The target is the 2-O-methyltransferase NoeI from Bacteroidota.

Target sequence: MNDKMLKRIIRKLKKYLGLIQVEQDLSVSGEVVLFDRNFSFHHKGSYLDTYSEIFNKQIYKFNPRSEKPIIIDCGANMGLSLLYFSLNYPNAKIFAFEPDNTVLPFLEKNIKSFGMKNVQLFKKAVWNNNEILKLYTDGGMGGSVVNNYNENQVPIEIEAIRLLDFIGDLHVDLLKMDIEGSEYGVIKDCESKLNQIDNLFVEYHSFIDREQKLDEILLLLKNNGFRYHLSQSYSRNSPFIDKDLVCESFDMAINIFAYK

Starting nanobody sequence: QVQLQESGGGLVQPGGSLRLSCAASGSISSIYLMGWYRQVPGKERELVATIFNNAPLDFADSARGRFTISRGNAKNTVYLQMNNLKPEDTAVYYCWSRDTGPDPSETWGQGTQVTVSS

Predicted structure:
Amino acid sequence: MNDKMLKRIIRKLKKYLGLIQVEQDLSVSGEVVLFDRNFSFHHKGSYLDTYSEIFNKQIYKFNPRSEKPIIIDCGANMGLSLLYFSLNYPNAKIFAFEPDNTVLPFLEKNIKSFGMKNVQLFKKAVWNNNEILKLYTDGGMGGSVVNNYNENQVPIEIEAIRLLDFIGDLHVDLLKMDIEGSEYGVIKDCESKLNQIDNLFVEYHSFIDREQKLDEILLLLKNNGFRYHLSQSYSRNSPFIDKDLVCESFDMAINIFAYK
Amino acid sequence: QVQLQESGGGLVQPGGSLRLSCAASGSISSIYLMGWYRQVPGKERELVATIFNNAPLDFADSARGRFTISRGNAKNTVYLQMNNLKPEDTAVYYCWSRDTGPDPSETWGQGTQVTVSS
């Protein structure tokens, strides 16, 4: 019995044995004591998965070439990545972007709790232009609350900045990009600045109703002197026949680690 | 340490335009945040606009759509283009910067007067 089969059996047994409390508790917000400080999370399951990737597996670990590395964290979420960078690269300058108002209170609380003085937070999306994005909730998209029957009446405004302009003449030791579907457009806009970036992490999101751009991202990276390593972030169990999305919008997410 | 020198203030009629300039010296990094605040006598300074490198960030509601902020070819120069000026824009305009290091500090220019009157 191979390890993948055993893990699938164990997961099915946990679900069958009525471990619903574990799964239902995974959607809750809360706090945990982490490194002797309170860490706040908006979703326990996301916290546990993200903690394992960042701290147990250390997927973002890099060797800086300067004594004051510059890190740009696009999609900082609840701040586990920022905590990792702050603890492991105390001399780094860390620029963080997070536009989601439902996550920001947890993120700000964690920055304060851990005294992350080398982090500058921008409550903005990264984009290929400087603009305000307006998203209208017309069926629960971006606004899934009990009262979302007021569709198209209250747009969600998201301030966005052009990442190319932000980078300017910076030398960037690590650019982390996890922006849920805008990755290709932003990276392509930044092509002329890729030579200023030592390490690039991109979580590429594939949507069932959009053209896939993974090949174009990889070609862009290759043409700009990067090698890359790929790992799976999310996929369907049987992609040939599974028509239903496990996550509402995504059919695949791929971690791209680009380096020189 | 960063030093900031403003220029471009003056007297202008309503509906007119002015371009303020801020030259930074002693800067050791292109990653610092810069911007403009303004102050009417007897009131606190208020944000007008900020920029990081070439990316405009924040604008006061009263400035949005009328003012633009940009970085000049000299890299250490930041401009505030003020169009369709109104009497309520009358204030002393201060260039401002903030470093982003572990011990952040703010630097202010000396200020330049902008007066909008008929």

Every structure and binding outcome here is computed rather than measured.

## Position 104

With tyrosine in place of the binder's Pro104, the predicted verdict for binding is improvement. Neither residue holds a steady contact with the target, so the contacts don't explain the gain. Removing proline may let CDR3 settle differently. Tyr104 joins the parent sequence, the best design so far, on which each new variant is built.

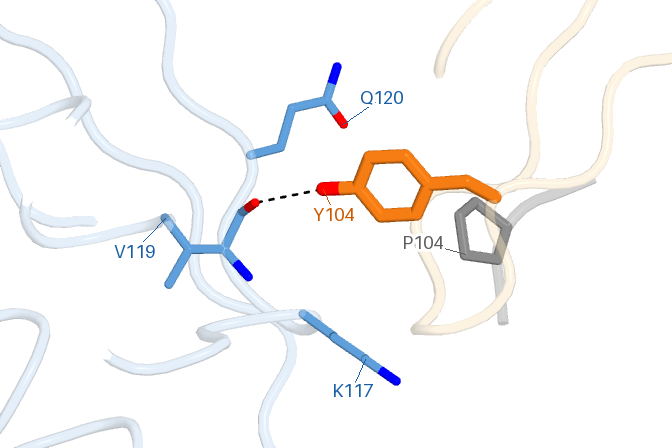
Tyrosine in place of Pro104, with the old side chain gray, the new one orange, and target Lys117, Val119 and Gln120 blue. The close-ups each come from a single predicted structure, whose polar contacts are dashed; some don't hold up in repeat predictions, and the text doesn't count them.

## Position 58

The variant with asparagine in place of Asp58 has a lower estimated affinity than the parent sequence. This CDR2 aspartate forms a salt bridge with target Lys124, whereas asparagine only grazes that lysine. The two side chains are similar in size, so the charge probably matters, even with the target's negative Glu159 nearby. A new contact between binder Ala55 and target Ile161 doesn't compensate, and Asp58 stays.

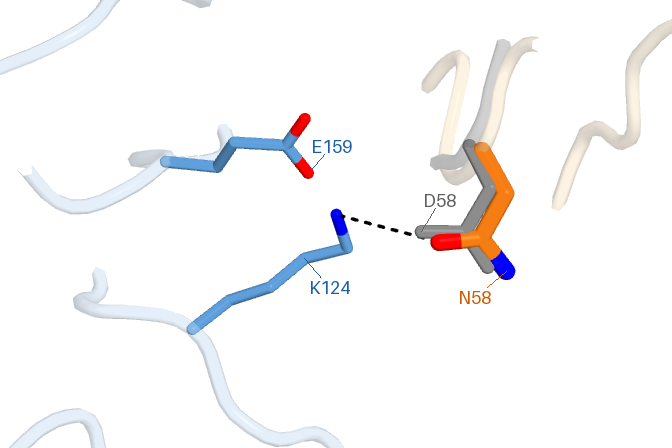
Asparagine in place of Asp58, with target Lys124 and Glu159.

## Positions 52 and 56

Next come valine in place of Phe52 and serine in place of Pro56. Predicted affinity: much worse. In the parent's CDR2, Phe52 rests against target Phe95, Phe122 and Phe166, while Pro56 only brushes target Asn130 and Ile161. The variant has no reliable placement and is dropped. Valine may be too short for that aromatic patch, though serine could contribute too.

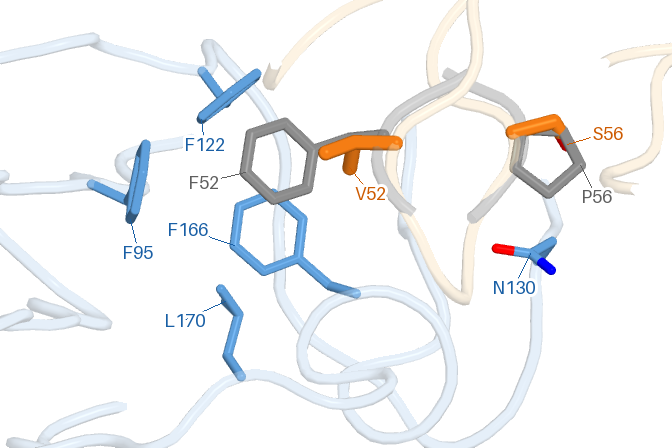
Valine in place of Phe52 and serine in place of Pro56, overlaid on the parent's pose with target Phe95, Phe122, Asn130 and Phe166.

## Positions 55 and 100

Put histidine in place of Ala55 and tryptophan in place of Thr100, and binding is predicted to suffer badly. Ala55 in CDR2 lies against target Asp165 and Phe166, and Thr100 in CDR3 against target Phe95. Either large ring could crowd its site, but no trustworthy complex emerges to show which. Neither swap is kept.

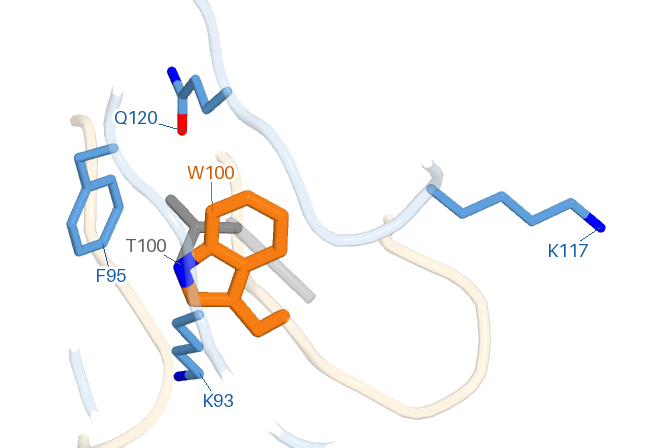
Tryptophan in place of Thr100, overlaid on the parent's pose with target Lys93, Phe95 and Gln120.

## Positions 56 and 57

With glutamine in place of Pro56 and methionine in place of Leu57, estimated affinity falls far below the parent's. Leu57 packs against target Phe122 and Lys124, and its backbone hydrogen-bonds to that lysine. Two more flexible residues might loosen this stretch of CDR2, although the variant's binding geometry is too uncertain to tell. The parent sequence stands.

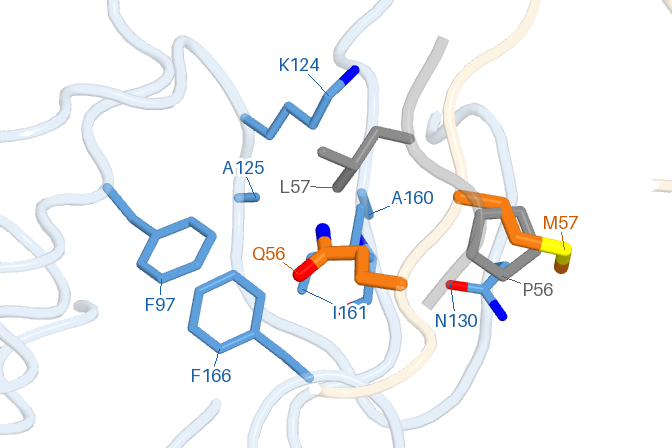
Glutamine in place of Pro56 and methionine in place of Leu57, overlaid on the parent's pose with target Lys124, Asn130 and Ile161.

## Positions 32 and 55

Now take tryptophan in place of Tyr32 and phenylalanine in place of Ala55. Predicted affinity: sharply reduced. In the parent, Tyr32 in CDR1 touches target Leu170, and Ala55 needs only a methyl group to meet target Asp165 and Phe166. A ring at 55 again coincides with an unresolved pose, suggesting limited room, but tryptophan may share the blame. Both are discarded.

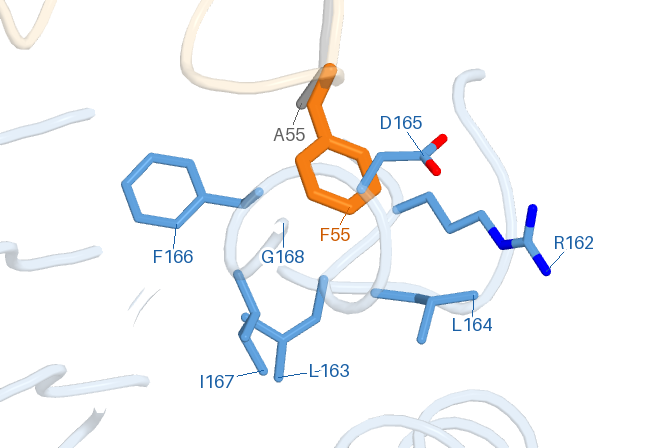
Phenylalanine in place of Ala55, overlaid on the parent's pose with target Arg162, Asp165 and Phe166.

## Positions 52 and 57

If serine goes in place of Phe52 and alanine in place of Leu57, the prediction is a large loss of binding. These swaps trim two hydrophobic side chains that both lean on target Phe122, and no convincing complex remains. Too little nonpolar surface is probably left to cover the target's phenylalanines, so both original residues stay.

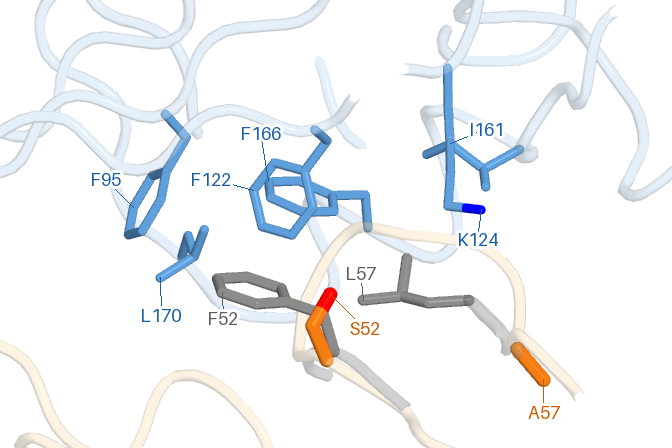
Serine in place of Phe52 and alanine in place of Leu57, overlaid on the parent's pose with target Phe95, Phe122, Lys124 and Phe166.

## Positions 31 and 102

The variant with leucine in place of Ile31 and glutamine in place of Pro102 has a higher estimated affinity than the parent sequence. Position 31 in CDR1 has no lasting contact either way, and position 102 in CDR3 merely trades a glancing touch on target Lys117 for one on target Pro90. However, binder Tyr104 gains a hydrogen bond to the backbone of target Lys117, so the benefit may come from a loop adjustment. Both swaps carry forward.

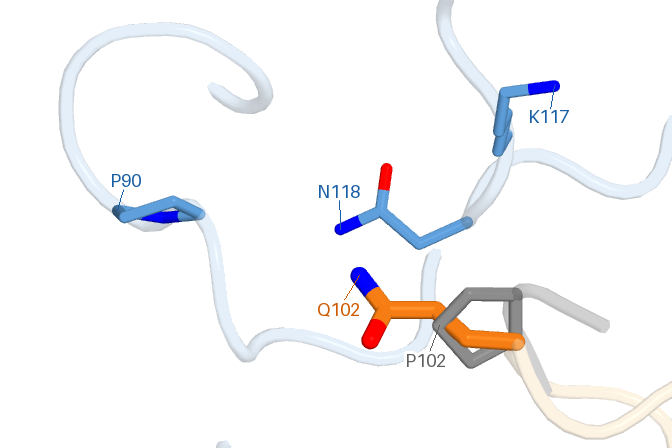
Glutamine in place of Pro102, with target Pro90, Lys117 and Asn118.

## Positions 30 and 100

Next are leucine in place of Ser30 and isoleucine in place of Thr100. Predicted affinity: improved. Both polar residues only skim the target in the current parent. Leu30 in CDR1 now packs against target Asp169 and Leu170, while Ile100 meets target Phe95 and Gln120 and hydrogen-bonds through its backbone to target Lys93.

Their neighbours adjust too: binder Leu31 reaches target Phe95, binder Tyr32 leaves target Leu170, and binder Tyr104 moves its hydrogen bond from target Lys117 to Lys93. Better burial of hydrophobic surface plausibly explains the gain, and the pair enters the parent sequence.

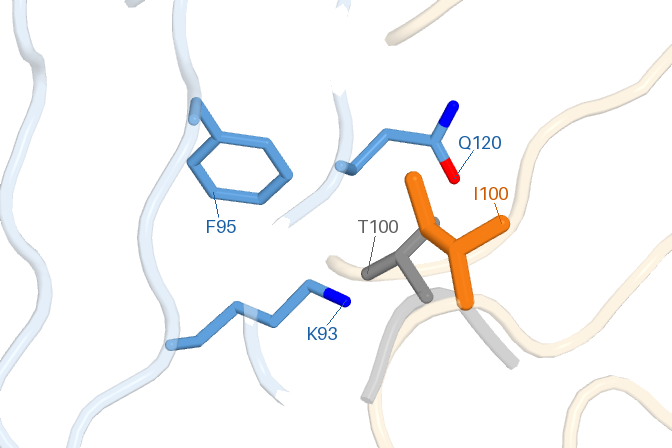
Isoleucine in place of Thr100, with target Lys93, Phe95 and Gln120.

## Positions 52 and 55

With isoleucine in place of Phe52 and valine in place of Ala55, the computed verdict is severe impairment. Phe52 now lies against target Phe95, Phe166 and Leu170, with Ala55 also on Phe166. Both replacements are hydrophobic, yet the variant cannot be placed with confidence, which suggests that shape matters at one or both positions. Neither is retained.

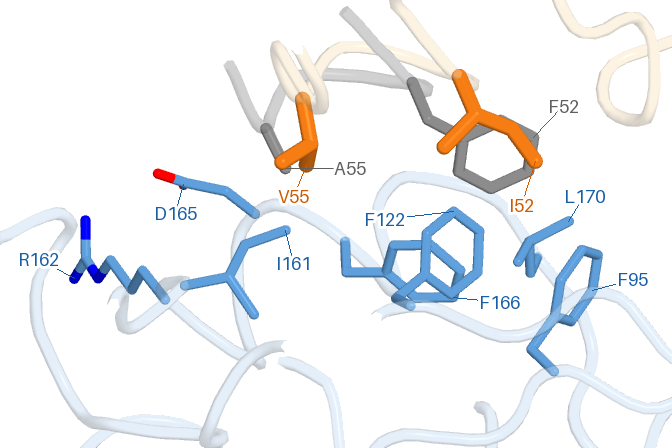
Isoleucine in place of Phe52 and valine in place of Ala55, with target Phe95, Asp165, Phe166 and Leu170.

## Positions 32 and 105

With asparagine in place of Tyr32 and alanine in place of Ser105, estimated affinity is close to the parent's. These CDR1 and CDR3 positions make no consistent target contact before or after. Binder Asn53 loses its hydrogen bond to the backbone of target Ile167, apparently at little cost. The parent sequence is unchanged.

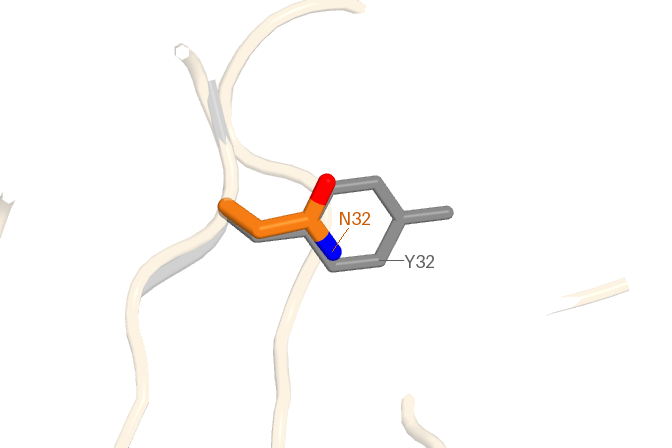
Asparagine in place of Tyr32, with no target residue near enough to draw.

## Positions 56 and 58

Now consider tyrosine in place of Pro56 and lysine in place of Asp58. Predicted affinity: far lower. Tyr56 settles against target Asn130 and binder Ala55 reaches target Ile161, but the salt bridge to target Lys124 disappears, and Lys58 finds no stable partner. Reversing the charge near a target lysine is a likely cause, consistent with the asparagine result at 58. The variant is set aside.

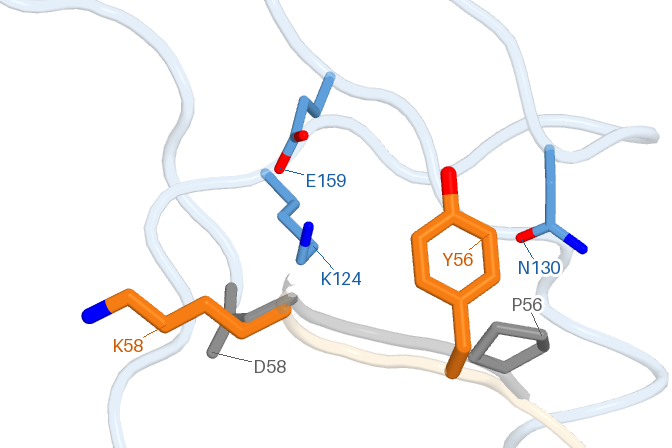
Tyrosine in place of Pro56 and lysine in place of Asp58, with target Lys124, Asn130 and Glu159.

## Positions 53 and 100

Introduce tryptophan in place of Asn53 and glutamate in place of Ile100, and binding is expected to weaken greatly. Asn53 in CDR2 hydrogen-bonds to the backbone of target Phe166 and Ile167 and sits against Gly168, a fit tryptophan is unlikely to copy. Glutamate would bring charge to where Ile100 covers target Phe95. With no dependable pose, either explanation is tentative. Neither swap survives.

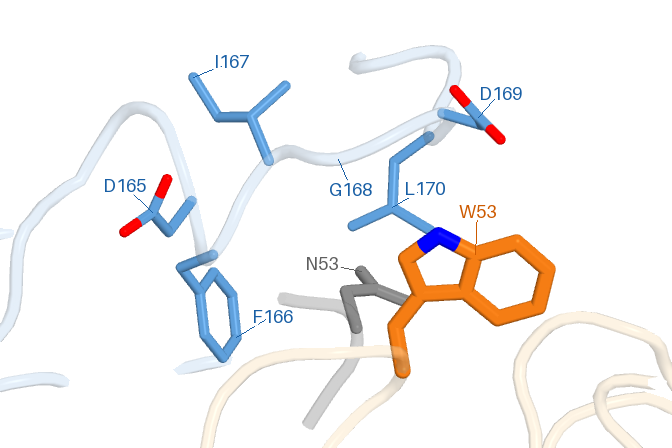
Tryptophan in place of Asn53, with target Phe166, Ile167 and Gly168.

## Positions 32 and 33

The variant with histidine in place of Tyr32 and valine in place of Leu33 is estimated to bind more tightly than the parent sequence. Neither CDR1 position steadily engages the target, before or after. Binder Ala55 gains contact with target Ile161 and binder Asn53 loses its bond to target Ile167, but both shifts also occur in variants that don't improve, so the cause is unclear. Both swaps are kept.

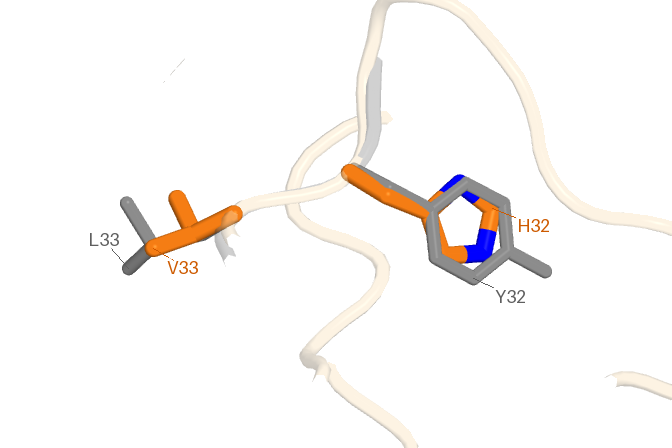
Histidine in place of Tyr32 and valine in place of Leu33, with no target residue near enough to draw.

## Positions 55 and 58

Here we have tyrosine in place of Ala55 and glutamine in place of Asp58. Predicted affinity: much weaker. Tyr55 keeps alanine's partners, adds target Asn130 and hydrogen-bonds to target Lys124, while Gln58 gives up the salt bridge. A ring can therefore fit at 55, but its extra contacts don't rescue this pair. The lost charge probably contributes, and both swaps are dropped.

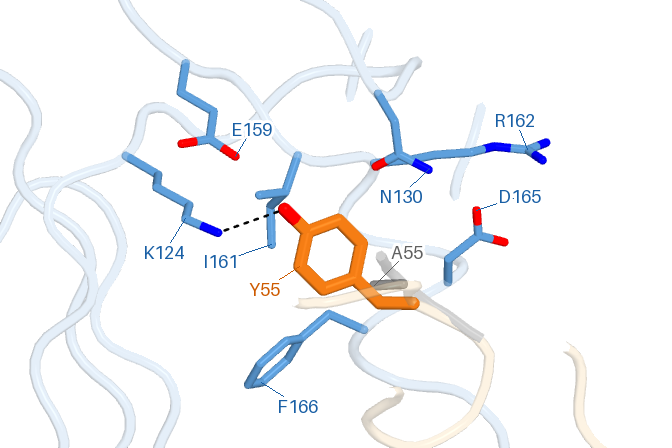
Tyrosine in place of Ala55, with target Lys124, Asn130, Ile161, Asp165 and Phe166.

## Positions 52 and 53

With leucine in place of Phe52 and alanine in place of Asn53, the predicted verdict is a steep decline in binding. Leu52 retains target Phe166 but misses Phe95 and Leu170, and alanine's side chain cannot hydrogen-bond to the target backbone. Both losses probably count, so the parent sequence stands.

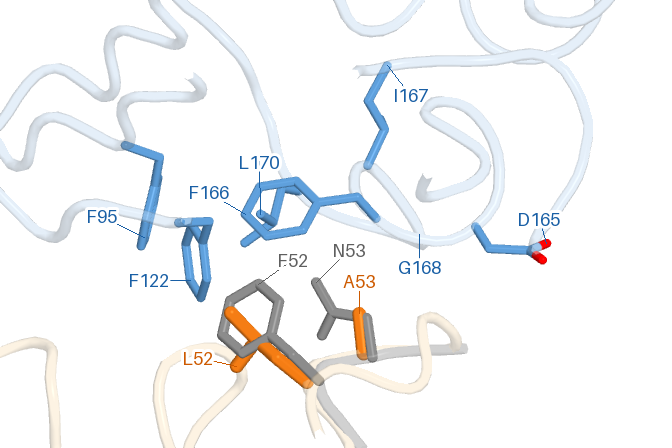
Leucine in place of Phe52 and alanine in place of Asn53, with target Phe95, Phe166, Gly168 and Leu170.

## What the predictions favor

The best design carries Leu30, Leu31, His32, Val33, Ile100, Gln102 and Tyr104. It has a confidently modelled interface and is predicted to bind far better than the starting nanobody.

Final sequence: QVQLQESGGGLVQPGGSLRLSCAASGSISLLHVMGWYRQVPGKERELVATIFNNAPLDFADSARGRFTISRGNAKNTVYLQMNNLKPEDTAVYYCWSRDIGQDYSETWGQGTQVTVSS

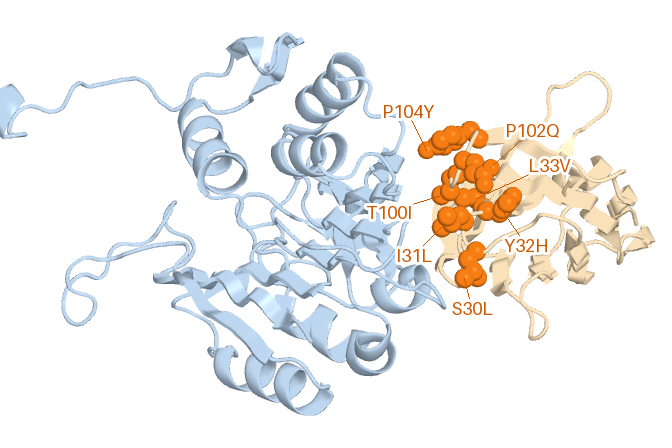
The final complex, with the target pale blue, the binder pale orange and side chains that differ from the start as orange spheres.

The predictions favor keeping CDR2 intact. That means aromatic Phe52 against target Phe95, Phe166 and Leu170, hydrophobic Leu57 on target Phe122, and negative Asp58 beside target Lys124. Polar Asn53 and the main chain of Asn54 hydrogen-bond to the target's helical backbone at Phe166 and Asp165, with the binder's small Ala55 alongside. Of these, only Asp58 is tested alone.

Around that core, they favor aliphatic side chains at binder positions 30, 31 and 100 to cover target Leu170 and Phe95. Binder Tyr104 adds hydrogen bonds to target Lys93 and Gln120, and framework Lys75 forms a salt bridge with target Asp169.

They argue against removing the binder's negative charge at 58 and, on the evidence of paired swaps, against losing the ring at 52, replacing Asn53, Pro56 or Leu57, enlarging Ala55, or putting a charge or a bulky ring at 100.